# Substitutions in a nanobody against an LprI family protein

The target is a Limnobacter protein of the LprI lysozyme inhibitor family, possibly a single domain of it.

Target sequence: MLSNCDATQQSMYFCAWRDLLQAEQQLDTFVAKPENASASCRKSIERGLSQWRKKRDAHCKAQTLQEFGEGSMGPTADLMCRTQATQDKRVQMKAHASRLCVKH

Starting nanobody: QVQLQESGGGLVQPGGSLRLSCAASGSISGLVNVGWYRQDPGKGRELVALIYRGGNIDYAGSVKGRFTISRDNAKNTVYLEMSSLKPEDTAVYYCNALLLLGSRGYQFFWGQGTQVTVSS

Structure prediction before any mutation:
């Protein structure tokens, strides 16, 4: 297991990729729980998340290209941007969990 | 909140030397990797030097042998010693730090930049 995530650009990249996968799994697990999304609306939530991911990816790519140019830290910074956005999305959805698929 | 403050820029003749400093302040768990980038107007930032927590260092080919990056972890400060300066080294130099922020993980932070001008 990689235990030194800040020793080289390669280790930083792999750890950033691992962190993104973990953030994605946390979001998917949150949406899969019945108390957070009913089965009847999960397809709608997942469709919304698919569109949100496209926006996240475009934003993170554009921002990191602006900041790092063609530099070797750009790909790692992109993964870190996506990770933070995904964690923030889960926190946002968790704060509004009672309203995810509930009509008023 | 985290702030990076660059200092040490200025006007210097070709062949001259400058020492840039980048000091981190605010609530941080510690500097992880710190680098210097430089930028011409309207272009992306070019890596100049990157020093890792473990002491490994990457230099851009154009500055290798002329610039030296170092860090003082006790002061949360990174230095760029610039020697044999050339007109093509003229740019705004930015400090970039990778910080570990508790449970949020790693995040990059940028300073405001410091102008280095090498007059021909």
């Amino acid at each position: 297991m990689l235990s030194n995530c800040d020793a080289t650009q390669q280790s930083m990249y792999f750890c950033a990729w691992r962190d993104l996968l973990q953030a994605e799994q946390q979001l998917d697990t949150f949406v899969a729980k019945p108390e957070n999304a009913s089965a009847s609306c999960r397809k709608s939530i997942e469709r919304g998340l698919s569109q949100w991911r496209k926006k996240r990816d475009a934003h993170c790519k554009a921002q990191t290209l602006q900041e790092f140019g063609e530099g070797s830290m750009g790909p790692t910074a992109d993964l870190m941007c996506r990770t933070q956005a995904t964690q923030d999305k889960r926190v946002q959805m968790k704060a509004h969990a009672s309203r995810l698929c509930v009509k008023h | 909140q985290v702030q990076l403050q660059e200092s040490g820029g200025g006007l210097v003749q070709p062949g001259g030397s400058l020492r840039l400093s980048c000091a981190a302040s605010g609530s941080i768990s510690g500097l992880v990797n710190v680098g210097w980038y430089r930028q011409d107007p309207g272009k992306g930032r070019e890596l100049v030097a990157l020093i890792y927590r473990g002491g490994n260092i990457d230099y851009a080919g154009s500055v290798k042998g002329r610039f030296t990056i170092s860090r003082d972890n006790a002061k949360n400060t990174v230095y760029l010693e610039m020697s044999s300066l050339k007109p093509e080294d003229t740019a705004v130099y930015y400090c970039n730090a990778l910080l570990l922020l508790g449970s949020r993980g790693y995040q990059f932070f940028w300073g405001q930049g410091t102008q280095v001008t090498v007059s021909s």

The site combines a hydrophobic patch on the target's helices (Met12, Phe68, Met73, Ala77 and Met80) with a more polar loop (Asp6 to Thr8). Initially, the nanobody covers the patch mainly with CDR3 and framework aromatics, while CDR1 and CDR2 meet the loop. Numbering is sequential along each chain and follows no antibody scheme.

All structures and binding effects here, however plausible, are computed rather than measured.

## Variant 1: N96Y and Y106S

With N96Y and Y106S in CDR3, predicted binding is weaker than for the starting design. Binder Tyr106 originally rests against target Cys5 and Met80, while Asn96 has no steady partner. The variant has no reliable pose, so lost ring packing at 106 and crowding at 96 are both only possibilities.

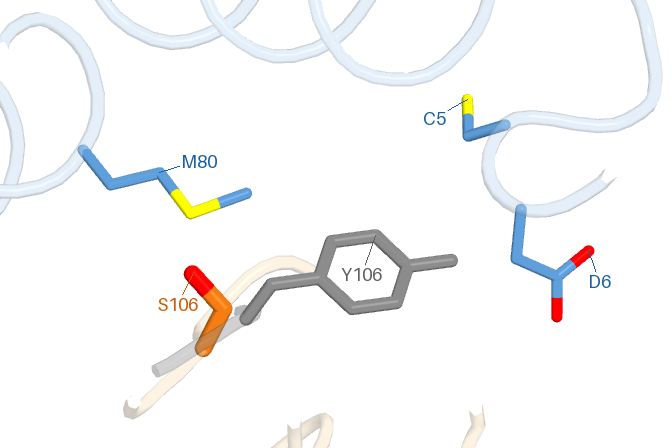
Y106S near target Cys5, Asp6 and Met80, with the old side chain gray, the new one orange and target residues blue. In every panel, a dashed line is a polar contact in that particular model; only those that persist from model to model count as bonds in the text.

## Variant 2: V32F and F108R

The pair V32F and F108R scores below the running best. Before substitution, Val32 in CDR1 touches target Asp6, and Phe108 in CDR3 nestles among target Phe68, Met73, Ala77 and Met80. Burying arginine's charge there is probably costly, but the new pose is uncertain and V32F may contribute.

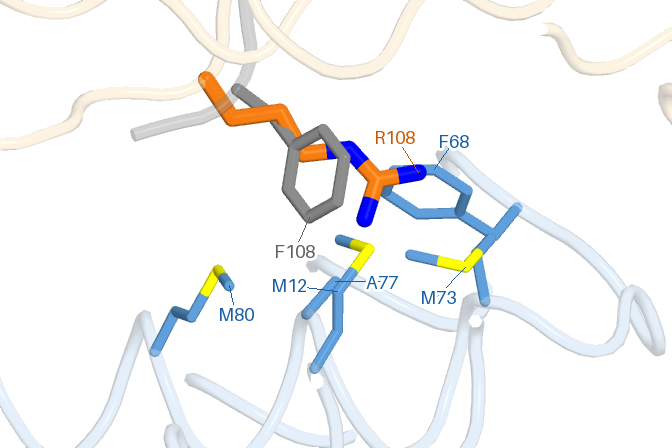
F108R overlaid on the earlier pose, among target Phe68, Met73, Ala77 and Met80.

## Variant 3: L50V and D58I

Combining L50V and D58I in CDR2 weakens predicted binding. Binder Asp58 hydrogen-bonds to target Gln9, which an isoleucine side chain cannot do, while Leu50 has no lasting target contact. No dependable pose emerges, and either substitution could be responsible.

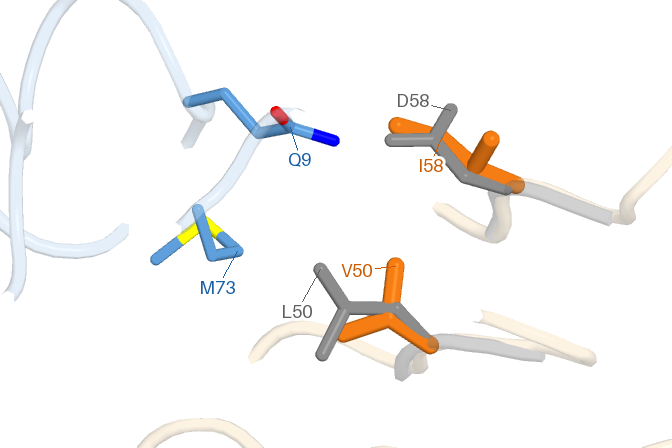
D58I and L50V overlaid on the earlier pose, near target Gln9 and Met73.

## Variant 4: Q107I and F108Y

Together, Q107I and F108Y score below the running best. Binder Gln107 only grazes target Gln84, whereas Phe108 sits within the hydrophobic patch. Tyrosine keeps the ring but adds a hydroxyl that may lack a partner there, a tentative explanation given two substitutions and an unsettled pose.

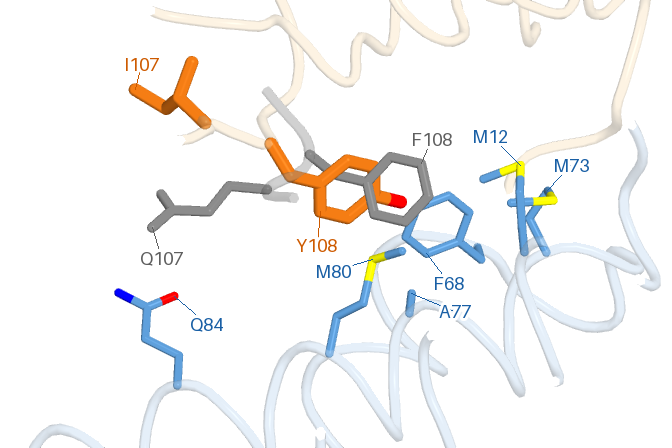
F108Y and Q107I overlaid on the earlier pose, near target Phe68, Met80 and Gln84.

## Variant 5: Q107K

Q107K leaves predicted binding about the same, so the starting design remains the running best. Lysine gives up glutamine's glancing contact with target Gln84. Elsewhere, binder Asn96 gains contact with target Phe68, while binder Asp58 loses its hydrogen bond to Gln9 and Arg104 its salt bridge to target Asp88. Those polar links may be dispensable, or the new packing may offset them.

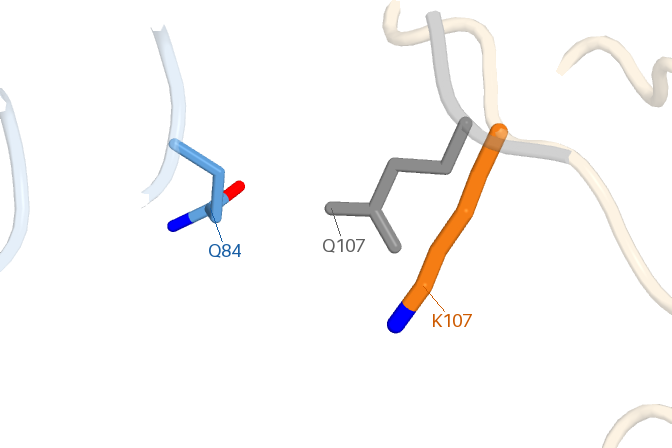
Q107K beside target Gln84.

## Variant 6: R104N and F108Y

For R104N with F108Y, predicted binding is weaker. Arg104 in CDR3 lies against target Gln84 and pairs with Asp88, a salt bridge that neutral asparagine cannot make. The pose is unresolved. Both variants containing Tyr108 have fallen short, which casts suspicion on the hydroxyl without isolating it.

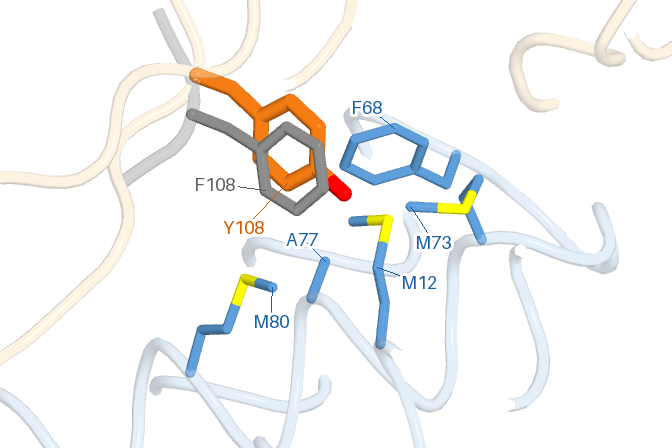
F108Y among target Met12, Phe68, Met73, Ala77 and Met80.

## Variant 7: F108L

On its own, F108L scores below the running best. Leucine is hydrophobic but lacks the broad, flat ring that meets target Phe68, Met73, Ala77 and Met80. Its own contacts cannot be placed, yet the result suggests that hydrophobicity alone is insufficient here.

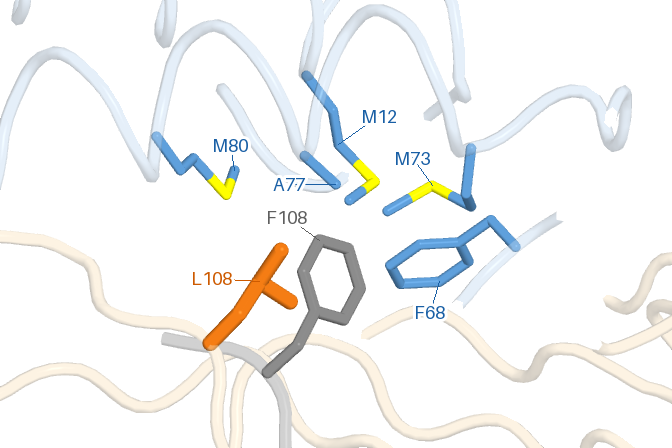
F108L beside target Phe68, Met73, Ala77 and Met80.

## Variant 8: R104G and F108W

Pairing R104G with F108W gives weaker predicted binding. Glycine removes the side chain that reaches target Gln84 and Asp88 and may loosen CDR3. Tryptophan is aromatic but may be too large for phenylalanine's niche. The pose is unreliable, and the two effects cannot be separated.

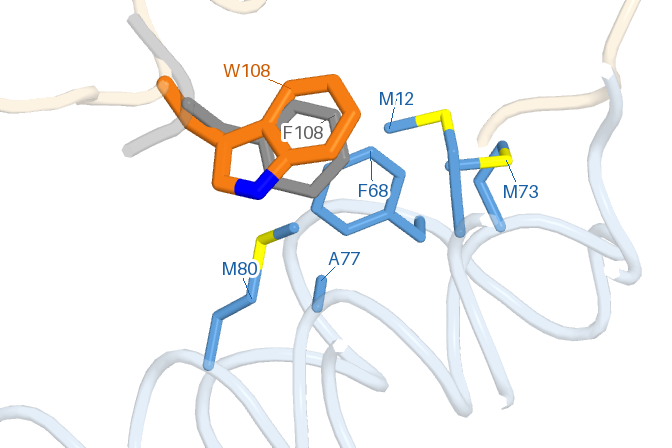
F108W with target Met12, Phe68, Met73, Ala77 and Met80.

## Variant 9: L50A

The single substitution L50A scores below the running best. Contacts do not explain this, since binder Leu50 has no steady target partner and the variant has no clear pose. Leucine's bulk may support neighbouring binder residues, which would also fit the result with valine in variant 3.

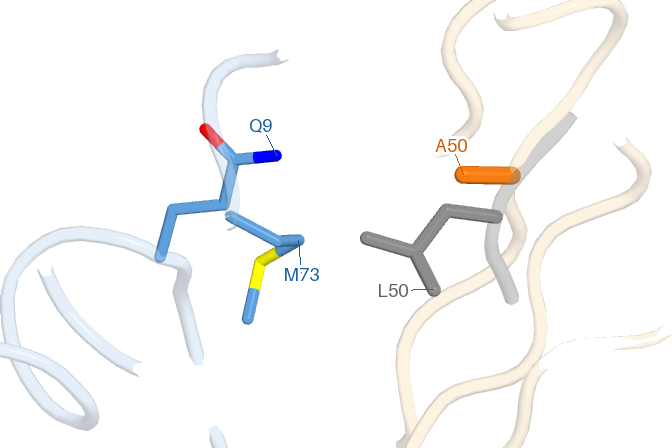
L50A near target Gln9 and Met73.

## Variant 10: F108M

F108M makes predicted binding weaker. A flexible chain replaces the rigid ring in the hydrophobic patch, and no trustworthy pose results. Taken together, the substitutions at 108 suggest that target Phe68 and the surrounding methionines prefer a nonpolar ring of phenylalanine's size.

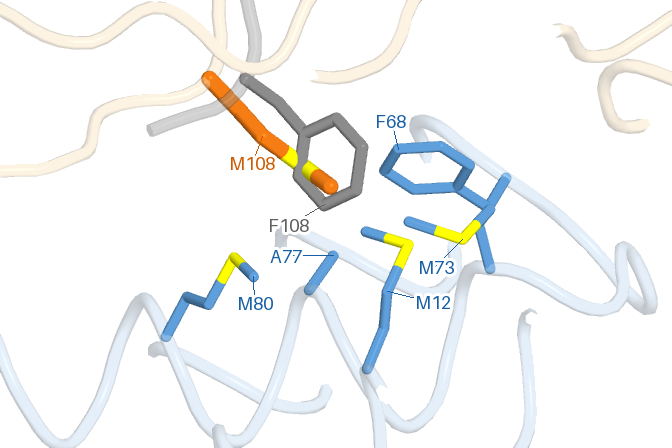
F108M among target Phe68, Met73, Ala77 and Met80.

## Variant 11: D58E

D58E scores above the starting design and becomes the running best. Glutamate keeps the charge but reaches one carbon farther, and its hydrogen bond goes to target Ser72 instead of Gln9.

The pose shifts too. Binder Asn96 now meets target Phe68, and binder Tyr106 hydrogen-bonds to target Asp6. Meanwhile, binder Tyr52 leaves target Ala7 and Thr8, and binder Leu98 leaves target Met12. The gain may come from this whole rearrangement rather than from one bond.

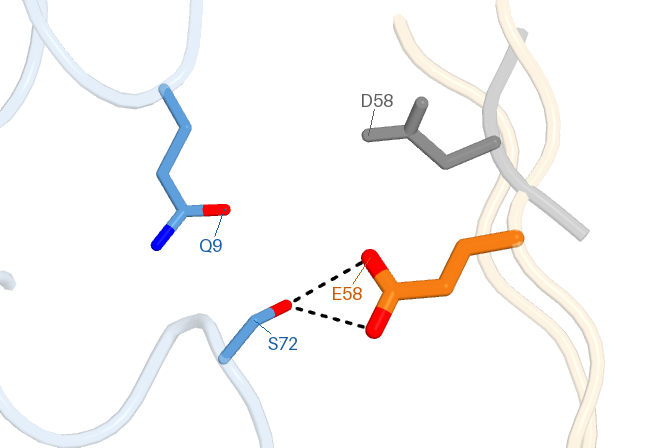
D58E with target Gln9 and Ser72.

## Variant 12: R53Y

Added to the running best carrying Glu58, R53Y makes predicted binding far weaker. Arg53 in CDR2 lies against target Asp6 and forms a salt bridge with it. Tyrosine cannot supply the positive charge, a likely cause of the drop, although its own placement is uncertain.

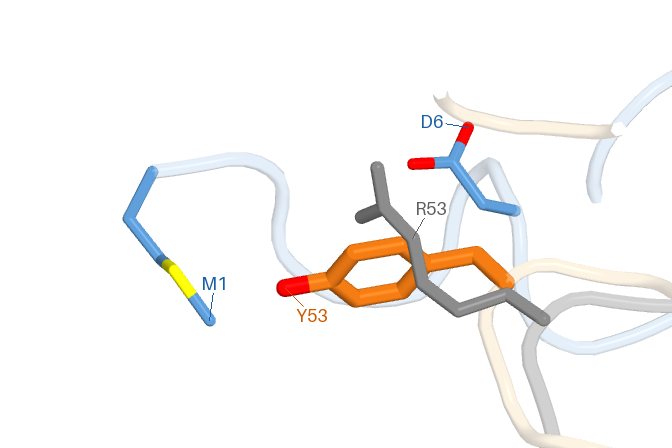
R53Y near target Met1 and Asp6.

## Variant 13: R53F and Y106W

R53F with Y106W scores far below the running best. Phenylalanine again removes the charge facing target Asp6. Binder Tyr106 touches target Cys5 and Asp6 and hydrogen-bonds to the latter, an arrangement that bulkier tryptophan may disturb. No clear pose is available, but variant 12 suggests that losing arginine could suffice.

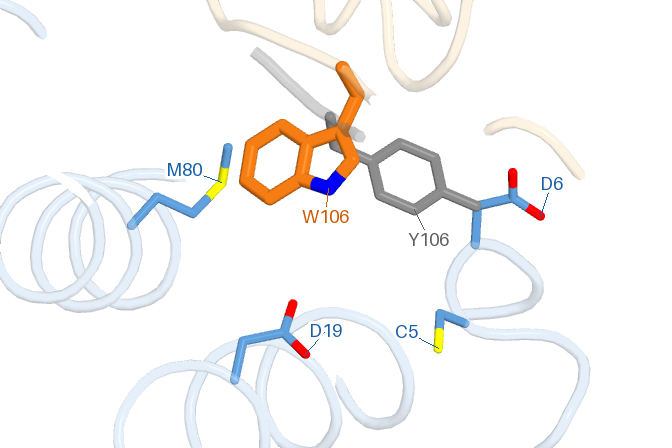
Y106W overlaid on the earlier pose, near target Cys5, Asp6, Asp19 and Met80.

## Variant 14: E58D and L99R

With E58D and L99R, predicted binding is far weaker. The reversion shortens the side chain that reaches target Ser72, while L99R puts a charge at a CDR3 position with no steady target contact. Undoing the earlier gain probably matters, and arginine may also unsettle the loop, but the pose is too uncertain to tell.

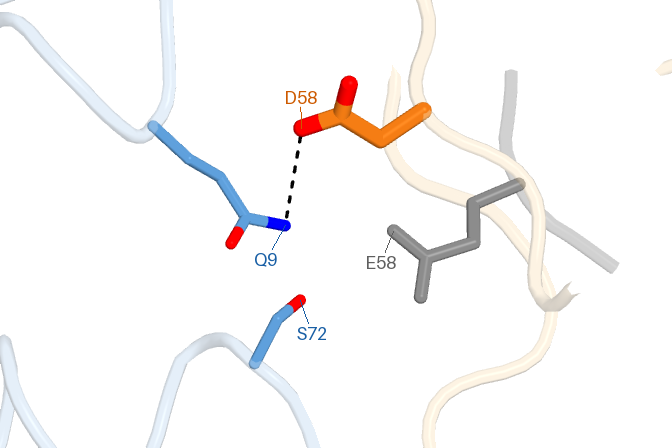
E58D beside target Gln9 and Ser72.

## Variant 15: I28L and V34M

The CDR1 substitutions I28L and V34M score far above the running best, and both are carried forward with Glu58. Neither position has a steady target contact before or after, so direct contacts do not explain the gain.

The pose shifts, however. Framework Arg45 gains a backbone-to-backbone hydrogen bond with target Glu67, and binder Tyr52 settles against target Asp6 and Ala7 while losing a hydrogen bond to Gln9. Binder Asn33 leaves target Met12, and Arg53 stops packing against Asp6 but keeps its salt bridge. Repacking beneath CDR1 may reposition the loops, though neither substitution can be credited alone.

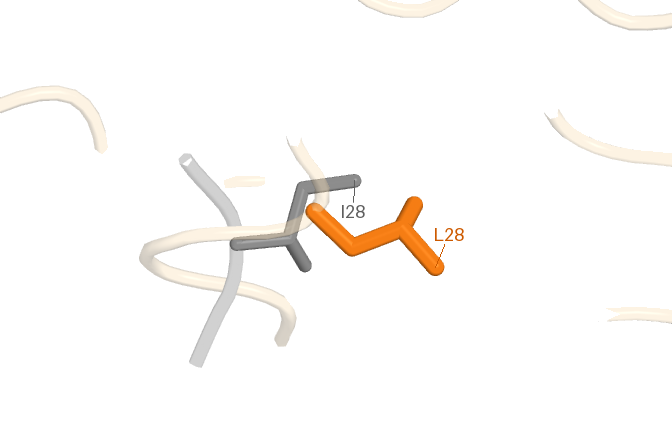
I28L, with no target residue close enough to be drawn.

## Variant 16: Q107K

In this new background, Q107K scores about level with the running best and is not kept. Neither glutamine nor lysine holds a target contact here, consistent with a side chain that contributes little to the interface.

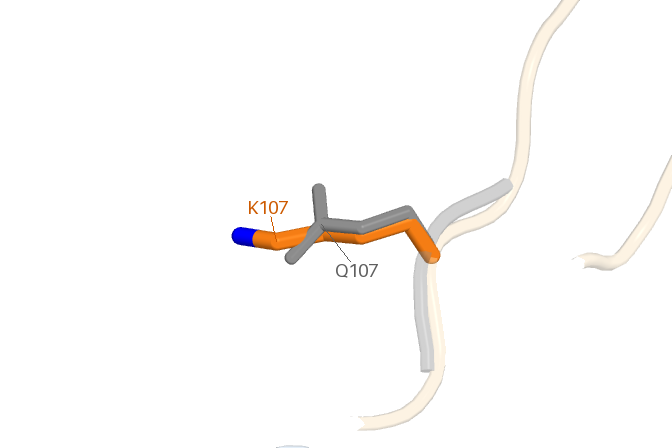
Q107K, with no target residue near enough to show.

## The overall best design

Variant 15 is the overall best, carrying I28L, V34M and D58E. Its predicted binding is far stronger than the starting design's, and its interface is modelled with moderate confidence.

Final sequence: QVQLQESGGGLVQPGGSLRLSCAASGSLSGLVNMGWYRQDPGKGRELVALIYRGGNIEYAGSVKGRFTISRDNAKNTVYLEMSSLKPEDTAVYYCNALLLLGSRGYQFFWGQGTQVTVSS

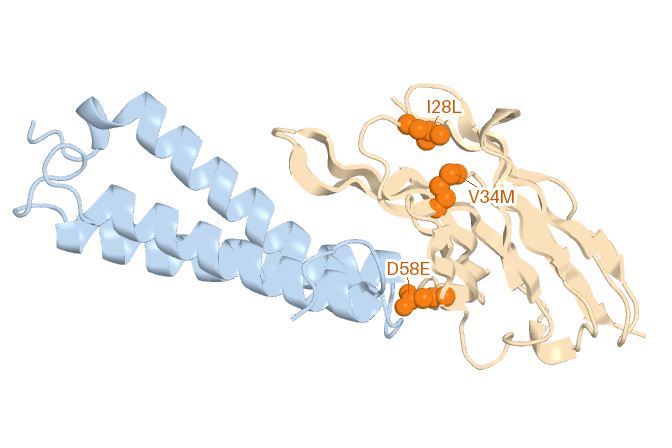
The final complex, with the target pale blue, the binder pale orange and the side chains from I28L, V34M and D58E as orange spheres.

## What this target wants from a binder

The predictions favor aromatic cover for the hydrophobic patch. Binder Phe108 is central, with Tyr37 against target Phe68 and Met73, Tyr106 against Met80, and Trp110 against Phe68 while hydrogen-bonding to Glu67.

Along the polar loop, they favor a positive charge at binder position 53, where arginine pairs with target Asp6, supported by Tyr52 and Asn56. Glutamate is preferred to aspartate at 58, and in the final model it lies against target Thr8 and Gln9 and bonds to the latter's backbone. Away from direct contact, they favor keeping Leu50 and combining Leu28 with Met34.

Position 107 tolerates lysine without predicted benefit. The changes to avoid are swapping Arg53 for a neutral aromatic, shrinking Leu50, and replacing Phe108, most clearly with leucine or methionine.